The starting design is a nanobody modelled against a replication protein from Bacilli, with its CDR2 loop resting on the target's helices and its framework against a neighbouring loop.

Target sequence: MSSLLIDEHPLVVLPSLAKEIGLNEAIMLQQIHFWISKRKHFEDGRYWVYNSYDSWAEQFPFWSKSTIIRILKRLEDRGLIESGNYNRLKIDNTKWYTVNYVKVSELPRKNTPSSQVE

Starting nanobody: QVQLQESGGGLVQPGGSLRLSCAASGRISRSYRNSWFRQAPGKEREFVAVAYLAVGIAFYADSVQGRFTVSRDDAKNTVYLQMNSLKPEDTAVYYCAITLYSSSSKYYTYWGQGTQVTVSS

This is the structural model for those sequences.
């Protein structure tokens, strides 16, 4: 039995990340990382995820498309994600995203409780 | 300016292990992207691993997943590729790369010269 209140794929919120970069930004950044961890799309020495804004909206039904665009822009402006285009068809303008883990590692962090679990 | 020196290559029997080292000279930040590539004779350069050791994240090519591990020693300014359960198809020149990010969101990639790994009986 799942520990979830309802049976669906959950989104993950990291509290210290949310405090540092904003709740919406933390949710999206973590979701991008989740897809990168599936190792589906490799280009230029890194793994990527690609999604249209409509595809993102399906994963975040509580946000409008304009909200999604704004969140992604804020993440990119902070240097926490990078976008690109590695689509095979030239007419395909779907954006590809990856996490800039170096920049993520430079974010301030405090009270990491992992050593307290025994 | 950063210079990279790989070492630890050599001849090893199938099933054996080697640890490659990639020592950096010059100043590097605490956070960087470490990449490993390999190139067998007559073949294109192949991705092996990419690691972000400051956050404990690494990705490996499917062909080496579970056999290779990236680590680092900050005191020695050195990153390592531990290669276990080696197979003849792992024979290649292995290249280390380190990508550093500047404060202006530009990045610079430095490459080592390569070290030969030969797996044969």
């Amino acid at each position: 039995m799942s520990s979830l209140l309802i049976d669906e794929h959950p989104l993950v919120v990291l509290p210290s990340l949310a405090k540092e970069i904003g709740l919406n930004e933390a949710i999206m950044l973590q979701q991008i990382h989740f897809w990168i961890s599936k190792r589906k799309h490799f280009e230029d020495g890194r793994y990527w995820v690609y999604n249209s804004y409509d595809s993102w909206a399906e994963q975040f039904p509580f946000w409008s498309k304009s909200t999604i665009i704004r969140i992604l822009k804020r993440l990119e402006d902070r240097g926490l994600i990078e976008s690109g285009n590695y689509n095979r068809l030239k007419i395909d303008n779907t954006k590809w995203y990856t996490v800039n883990y170096v920049k993520v590692s430079e974010l301030p962090r405090k009270n990491t409780p992992s050593s307290q679990v025994e | 300016q950063v210079q990279l020196q790989e070492s630890g290559g050599g001849l090893v029997q199938p099933g054996g292990s080697l640890r490659l080292s990639c020592a950096a000279s010059g100043r590097i930040s605490r956070s960087y992207r470490n990449s490993w590539f390999r190139q067998a004779p007559g073949k294109e350069r192949e991705f092996v691993a990419v690691a972000y050791l400051a956050v404990g994240i690494a990705f490996y090519a499917d062909s080496v997943q579970g056999r290779f591990t990236v680590s680092r020693d900050d005191a020695k300014n050195t990153v390592y590729l531990q290669m276990n359960s080696l197979k003849p198809e792992d024979t290649a020149v292995y290249y280390c790369a380190i990508t550093l990010y500047s404060s202006s969101s530009k990045y610079y990639t430095y490459w080592g010269q390569g070290t030969q790994v030969t797996v044969s009986s």

Numbering is sequential along each chain and follows no antibody scheme. The binder's Phe59 nestles among target Ile36, Arg39, Tyr47 and Tyr101, and its Tyr52 and Ile57 also lean on that last tyrosine. Binder Asp62 forms a salt bridge with target Arg39. The binder has its own Tyr101, in CDR3. All structures here are computed rather than measured, as is every verdict on whether a mutation strengthens, weakens or maintains binding. Each candidate is built from and compared with the incumbent, the best design so far.

## Candidate 1

What comes of mutating the binder's serine 31 and serine 102 to aspartate?

Prediction: The pair is expected to reduce affinity. Binder Ser31 hydrogen-bonds to target Ser105, while Ser102 only grazes target Lys103. The mutant cannot be placed reliably, so its contacts are unknown.

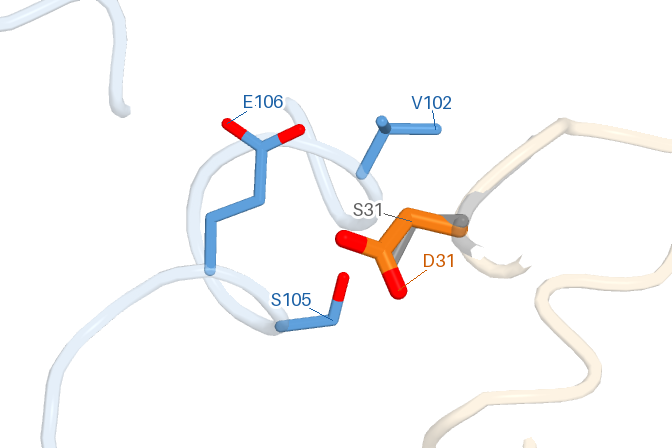
Serine 31 to aspartate is overlaid on the incumbent's pose, with the old side chain gray, the new one orange, and target Val102, Ser105 and Glu106 blue. These views use one predicted model apiece and draw its polar contacts as dashes; a bond that most other predictions lack is treated as absent in the text.

## Candidate 2

How do serine 31 to threonine and phenylalanine 59 to aspartate fare?

Prediction: This candidate is predicted to bind worse. Its placement is uncertain. Threonine keeps a hydroxyl, but aspartate brings a charge to the ring's largely hydrophobic site, a plausible cost.

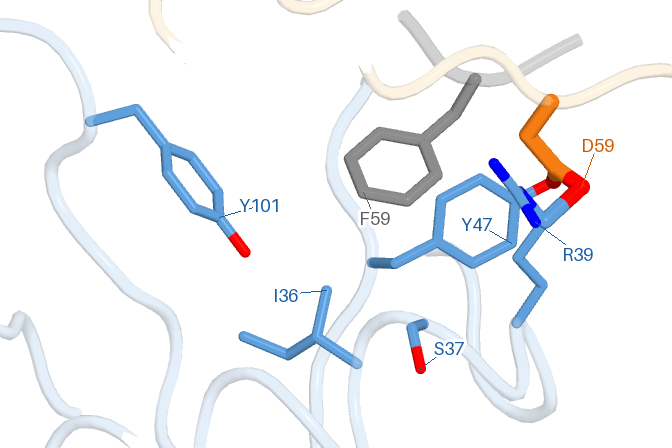
Phenylalanine 59 to aspartate appears among target Ile36, Arg39, Tyr47 and Tyr101.

## Candidate 3

What does isoleucine 57 to valine do?

Prediction: It is predicted to be harmless, with no clear gain. Valine keeps the contact with target Tyr101 and adds target His33, while binder Tyr101 stops touching target Asn100. The starting design remains the incumbent.

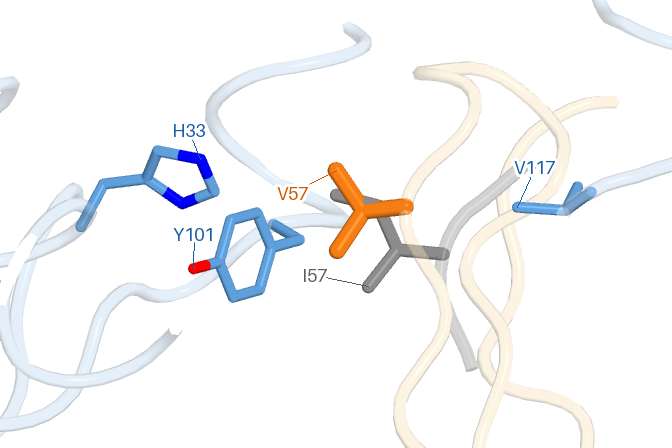
Isoleucine 57 to valine is shown with target His33, Tyr101 and Val117.

## Candidate 4

What about isoleucine 57 to leucine?

Prediction: The predicted effect is negative. Isoleucine rests against target Tyr101, whereas leucine yields no dependable model. Isoleucine and valine both branch next to the backbone, so that shape may suit this spot.

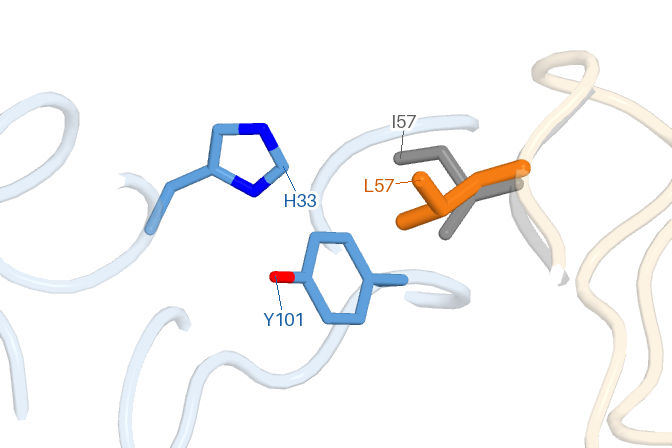
Isoleucine 57 to leucine is drawn beside target His33 and Tyr101.

## Candidate 5

What follows from isoleucine 57 to methionine with tyrosine 101 to histidine?

Prediction: The combination is computed to be unfavorable. It replaces both the branched side chain against target Tyr101 and the ring against target Asn100 and Val102. The new contacts are uncertain, and either mutation could be responsible.

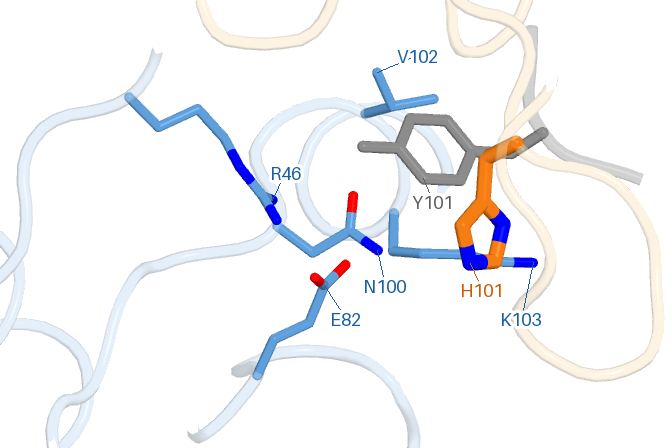
Tyrosine 101 to histidine is overlaid on the incumbent's pose near target Asn100 and Val102.

## Candidate 6

How does the binder respond to tyrosine 101 to tryptophan?

Prediction: The mutation is predicted to be harmful. Tryptophan may not fit where tyrosine meets target Asn100 and Val102, though no trustworthy pose emerges to show this.

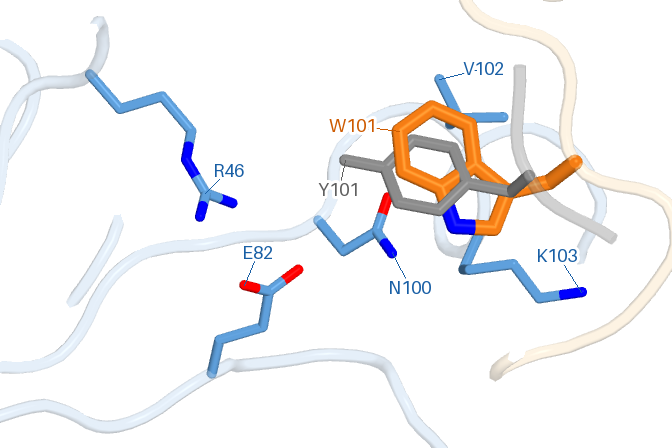
Tyrosine 101 to tryptophan appears with target Arg46, Glu82, Asn100 and Val102.

## Candidate 7

What happens with arginine 33 to glutamate and phenylalanine 59 to serine?

Prediction: Together they are expected to reduce affinity. Glutamate reverses a positive charge beside target Arg46, while serine removes the ring wedged between target Tyr47 and Tyr101. Lost packing could outweigh any electrostatic benefit, but the mutant's position is unresolved.

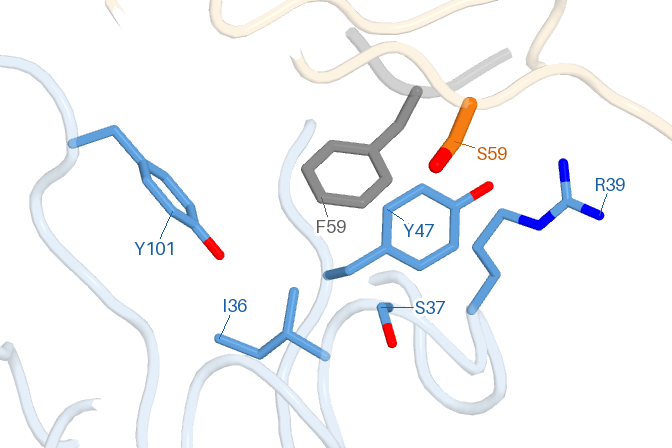
Phenylalanine 59 to serine is shown among target Ile36, Arg39, Tyr47 and Tyr101.

## Candidate 8

How do valine 55 to alanine and isoleucine 57 to leucine perform?

Prediction: The binder is predicted to bind worse. Alanine shortens a side chain that touches target Ser105, and the complex cannot be modelled with confidence. Leucine is already unfavorable alone, leaving alanine's share unclear.

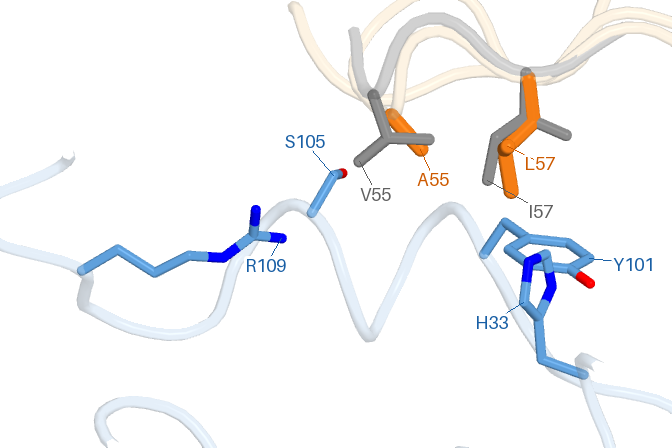
Valine 55 to alanine and isoleucine 57 to leucine are overlaid on the incumbent's pose beside target His33, Tyr101, Ser105 and Arg109.

## Candidate 9

What results from serine 31 to aspartate with phenylalanine 59 to tryptophan?

Prediction: The pairing is computed to be unfavorable. Tryptophan might crowd phenylalanine's site, and aspartate adds a charge near target Ser105. With no reliable structure, both explanations are tentative.

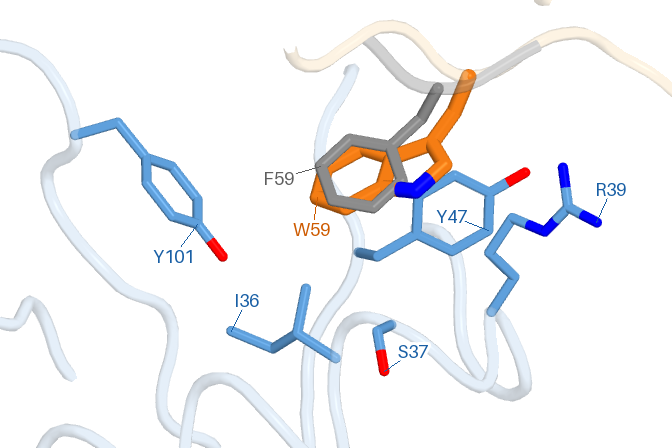
Phenylalanine 59 to tryptophan is drawn with target Ile36, Arg39, Tyr47 and Tyr101.

## Candidate 10

What do tyrosine 32 to phenylalanine and tyrosine 107 to arginine do?

Prediction: They are expected to enhance affinity, and both enter the incumbent. Either ring at position 32 merely brushes target Val102. Binder Tyr107 has no consistent partner, but Arg107 forms a salt bridge with target Glu82, which may outweigh its closeness to the target's positive Arg46.

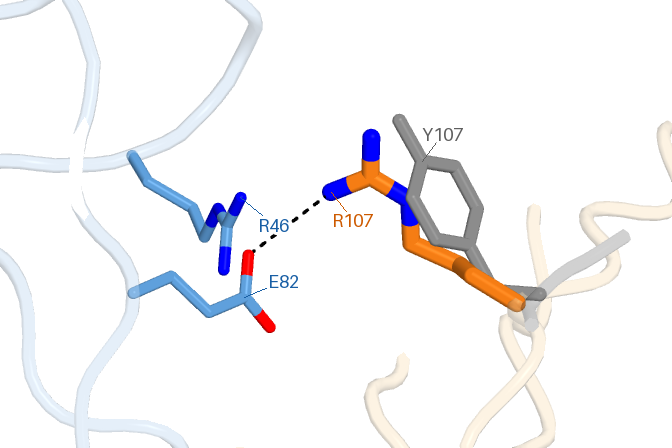
Tyrosine 107 to arginine appears with target Arg46 and Glu82.

## Candidate 11

How does arginine 33 to glutamate fare alone?

Prediction: This candidate is predicted to bind far better and becomes the incumbent. A like-charge encounter with target Arg46 turns into a salt bridge, probably exchanging repulsion for attraction. Binder Arg107 now also lies against target Arg46, and binder Val55 reaches target Tyr101, although binder Tyr101 loses a hydrogen bond to target Glu82. This points to the serine as the likelier problem in candidate 7.

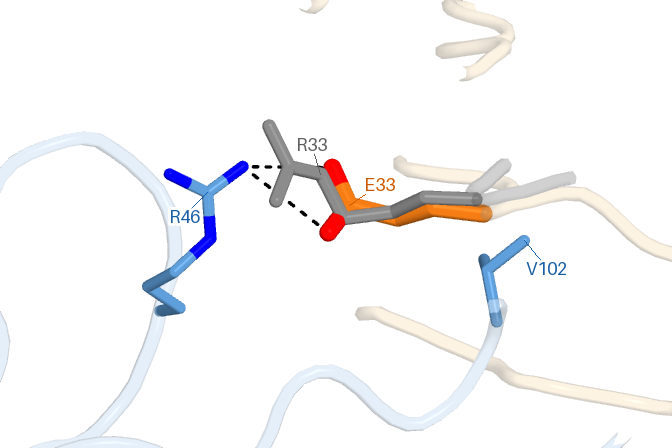
Arginine 33 to glutamate is shown beside target Arg46 and Val102.

## Candidate 12

What comes of tyrosine 52 to valine with phenylalanine 59 to tyrosine?

Prediction: Their predicted effect is negative. Binder Val52 still touches target Tyr101 and adds Val102, while Tyr59 trades packing against target Tyr101 for a hydrogen bond. Binder Ser31 loses its bond to the backbone of target Val102, and binder Leu53 and Ala58 leave target Val117, suggesting a shifted fit.

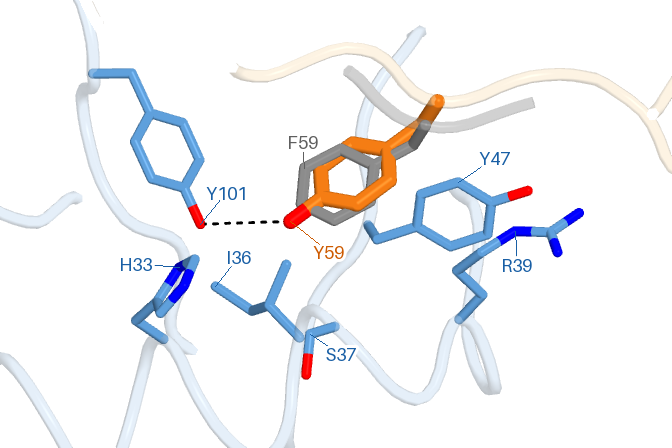
Phenylalanine 59 to tyrosine appears among target Ile36, Arg39, Tyr47 and Tyr101.

## Candidate 13

What is the effect of arginine 107 to serine?

Prediction: It is expected to reduce affinity sharply. Serine keeps neither the salt bridge to target Glu82 nor the packing against target Arg46. Binder Tyr101 gains a hydrogen bond to that arginine, but Val55 slips off target Tyr101. This supports Arg107 as the source of candidate 10's gain.

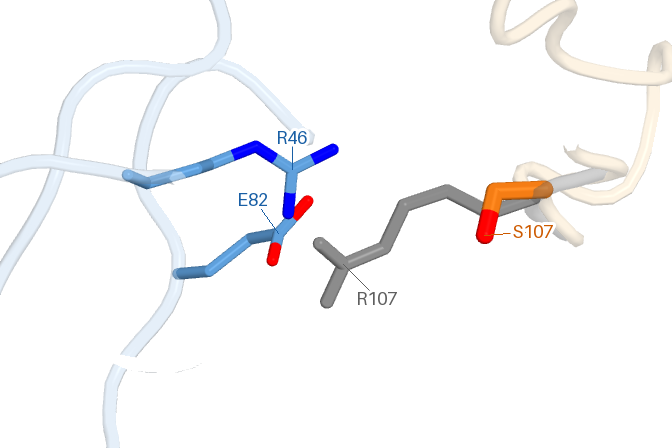
Arginine 107 to serine is drawn with target Arg46 and Glu82.

## Candidate 14

What does serine 31 to aspartate do alone?

Prediction: It is predicted to be harmful. Aspartate keeps the hydrogen bond to target Ser105 but loses the one to the backbone of target Val102, plausibly because it cannot donate as a hydroxyl does. It also sits near the target's negative Glu106.

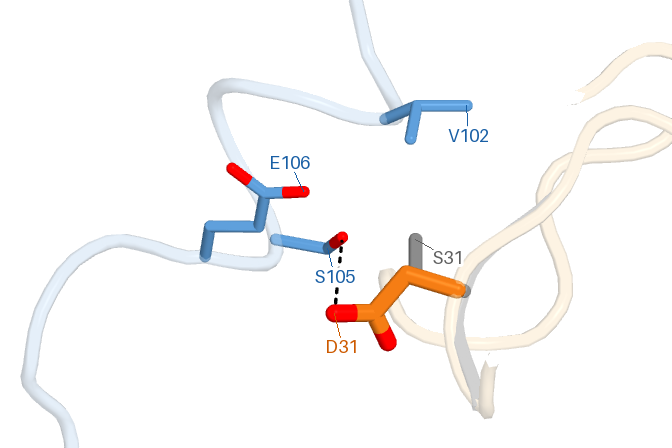
Serine 31 to aspartate is shown with target Val102, Ser105 and Glu106.

## Candidate 15

How do glutamate 33 to arginine and alanine 54 to glycine fare?

Prediction: They are computed to be strongly unfavorable. Binder Ala54 only skims target Ser105 and Pro113, whereas Glu33 pairs with target Arg46. Restored repulsion would agree with candidate 11, though the mutant's pose is uncertain and glycine may contribute.

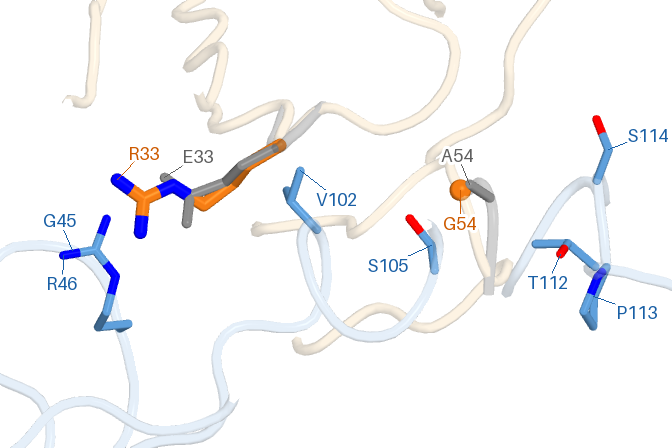
Glutamate 33 to arginine and alanine 54 to glycine are overlaid on the incumbent's pose near target Arg46, Ser105 and Pro113.

## Candidate 16

What happens with isoleucine 57 to valine and tyrosine 108 to leucine?

Prediction: The pair is predicted to be helpful, and both mutations are kept. Valine again touches target His33 as well as Tyr101, while neither residue at 108 makes a lasting contact. Binder Tyr101 regains its hydrogen bond to target Glu82, yet binder Glu33 and Arg107 lose their salt bridges. The contacts do not readily explain the gain, and valine alone is neutral in candidate 3.

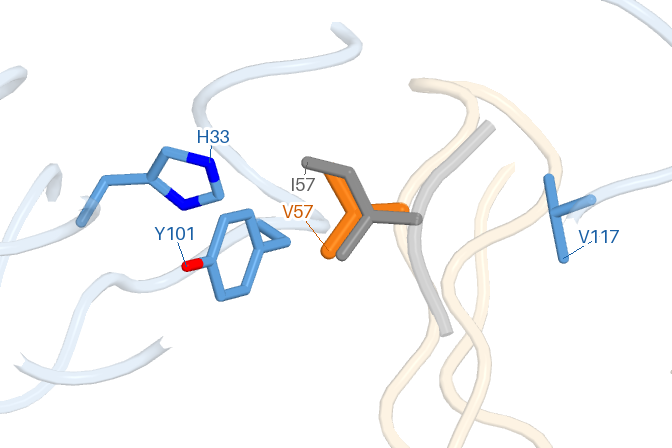
Isoleucine 57 to valine appears beside target His33, Tyr101 and Val117.

## The resulting design

Candidate 16 is the best overall, with a confidently modelled interface, and is predicted to bind far better than the start. It carries Phe32, Glu33, Val57, Arg107 and Leu108.

Final nanobody: QVQLQESGGGLVQPGGSLRLSCAASGRISRSFENSWFRQAPGKEREFVAVAYLAVGVAFYADSVQGRFTVSRDDAKNTVYLQMNSLKPEDTAVYYCAITLYSSSSKRLTYWGQGTQVTVSS

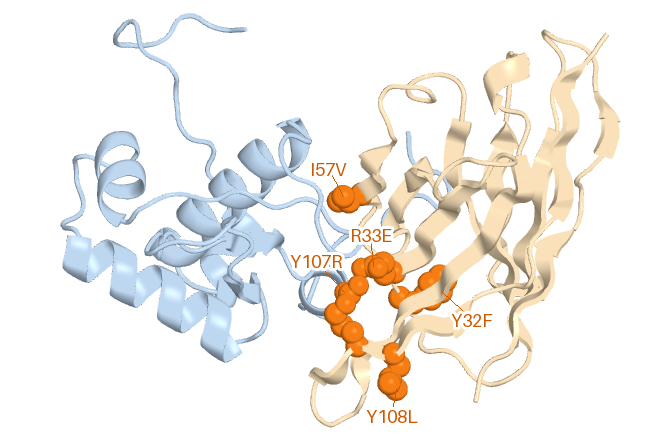
The whole final complex shows the target in pale blue and the binder in pale orange, with side chains that differ from the start as orange spheres.

## What this target wants

The predictions favor a hydrophobic core around target Tyr101, with phenylalanine at binder position 59 and valine or isoleucine at 57, flanked by Tyr52 and Val55. They also favor serine's small hydroxyl at 31 and tyrosine at binder position 101. The framework supports this core through Phe47, against target Phe42 and Tyr47, and through Tyr60 and Asp62, bonded to target Arg39, although these positions are untested.

The strongest preferences lie near target Arg46 and Glu82, where the predictions favor glutamate at binder position 33 and arginine at 107, even though their salt bridges are absent from the final model. They argue against arginine at 33, serine at 107, aspartate at 31, leucine at 57 and tryptophan at 101. Replacing binder Phe59 also looks risky, though that evidence comes only from paired mutations.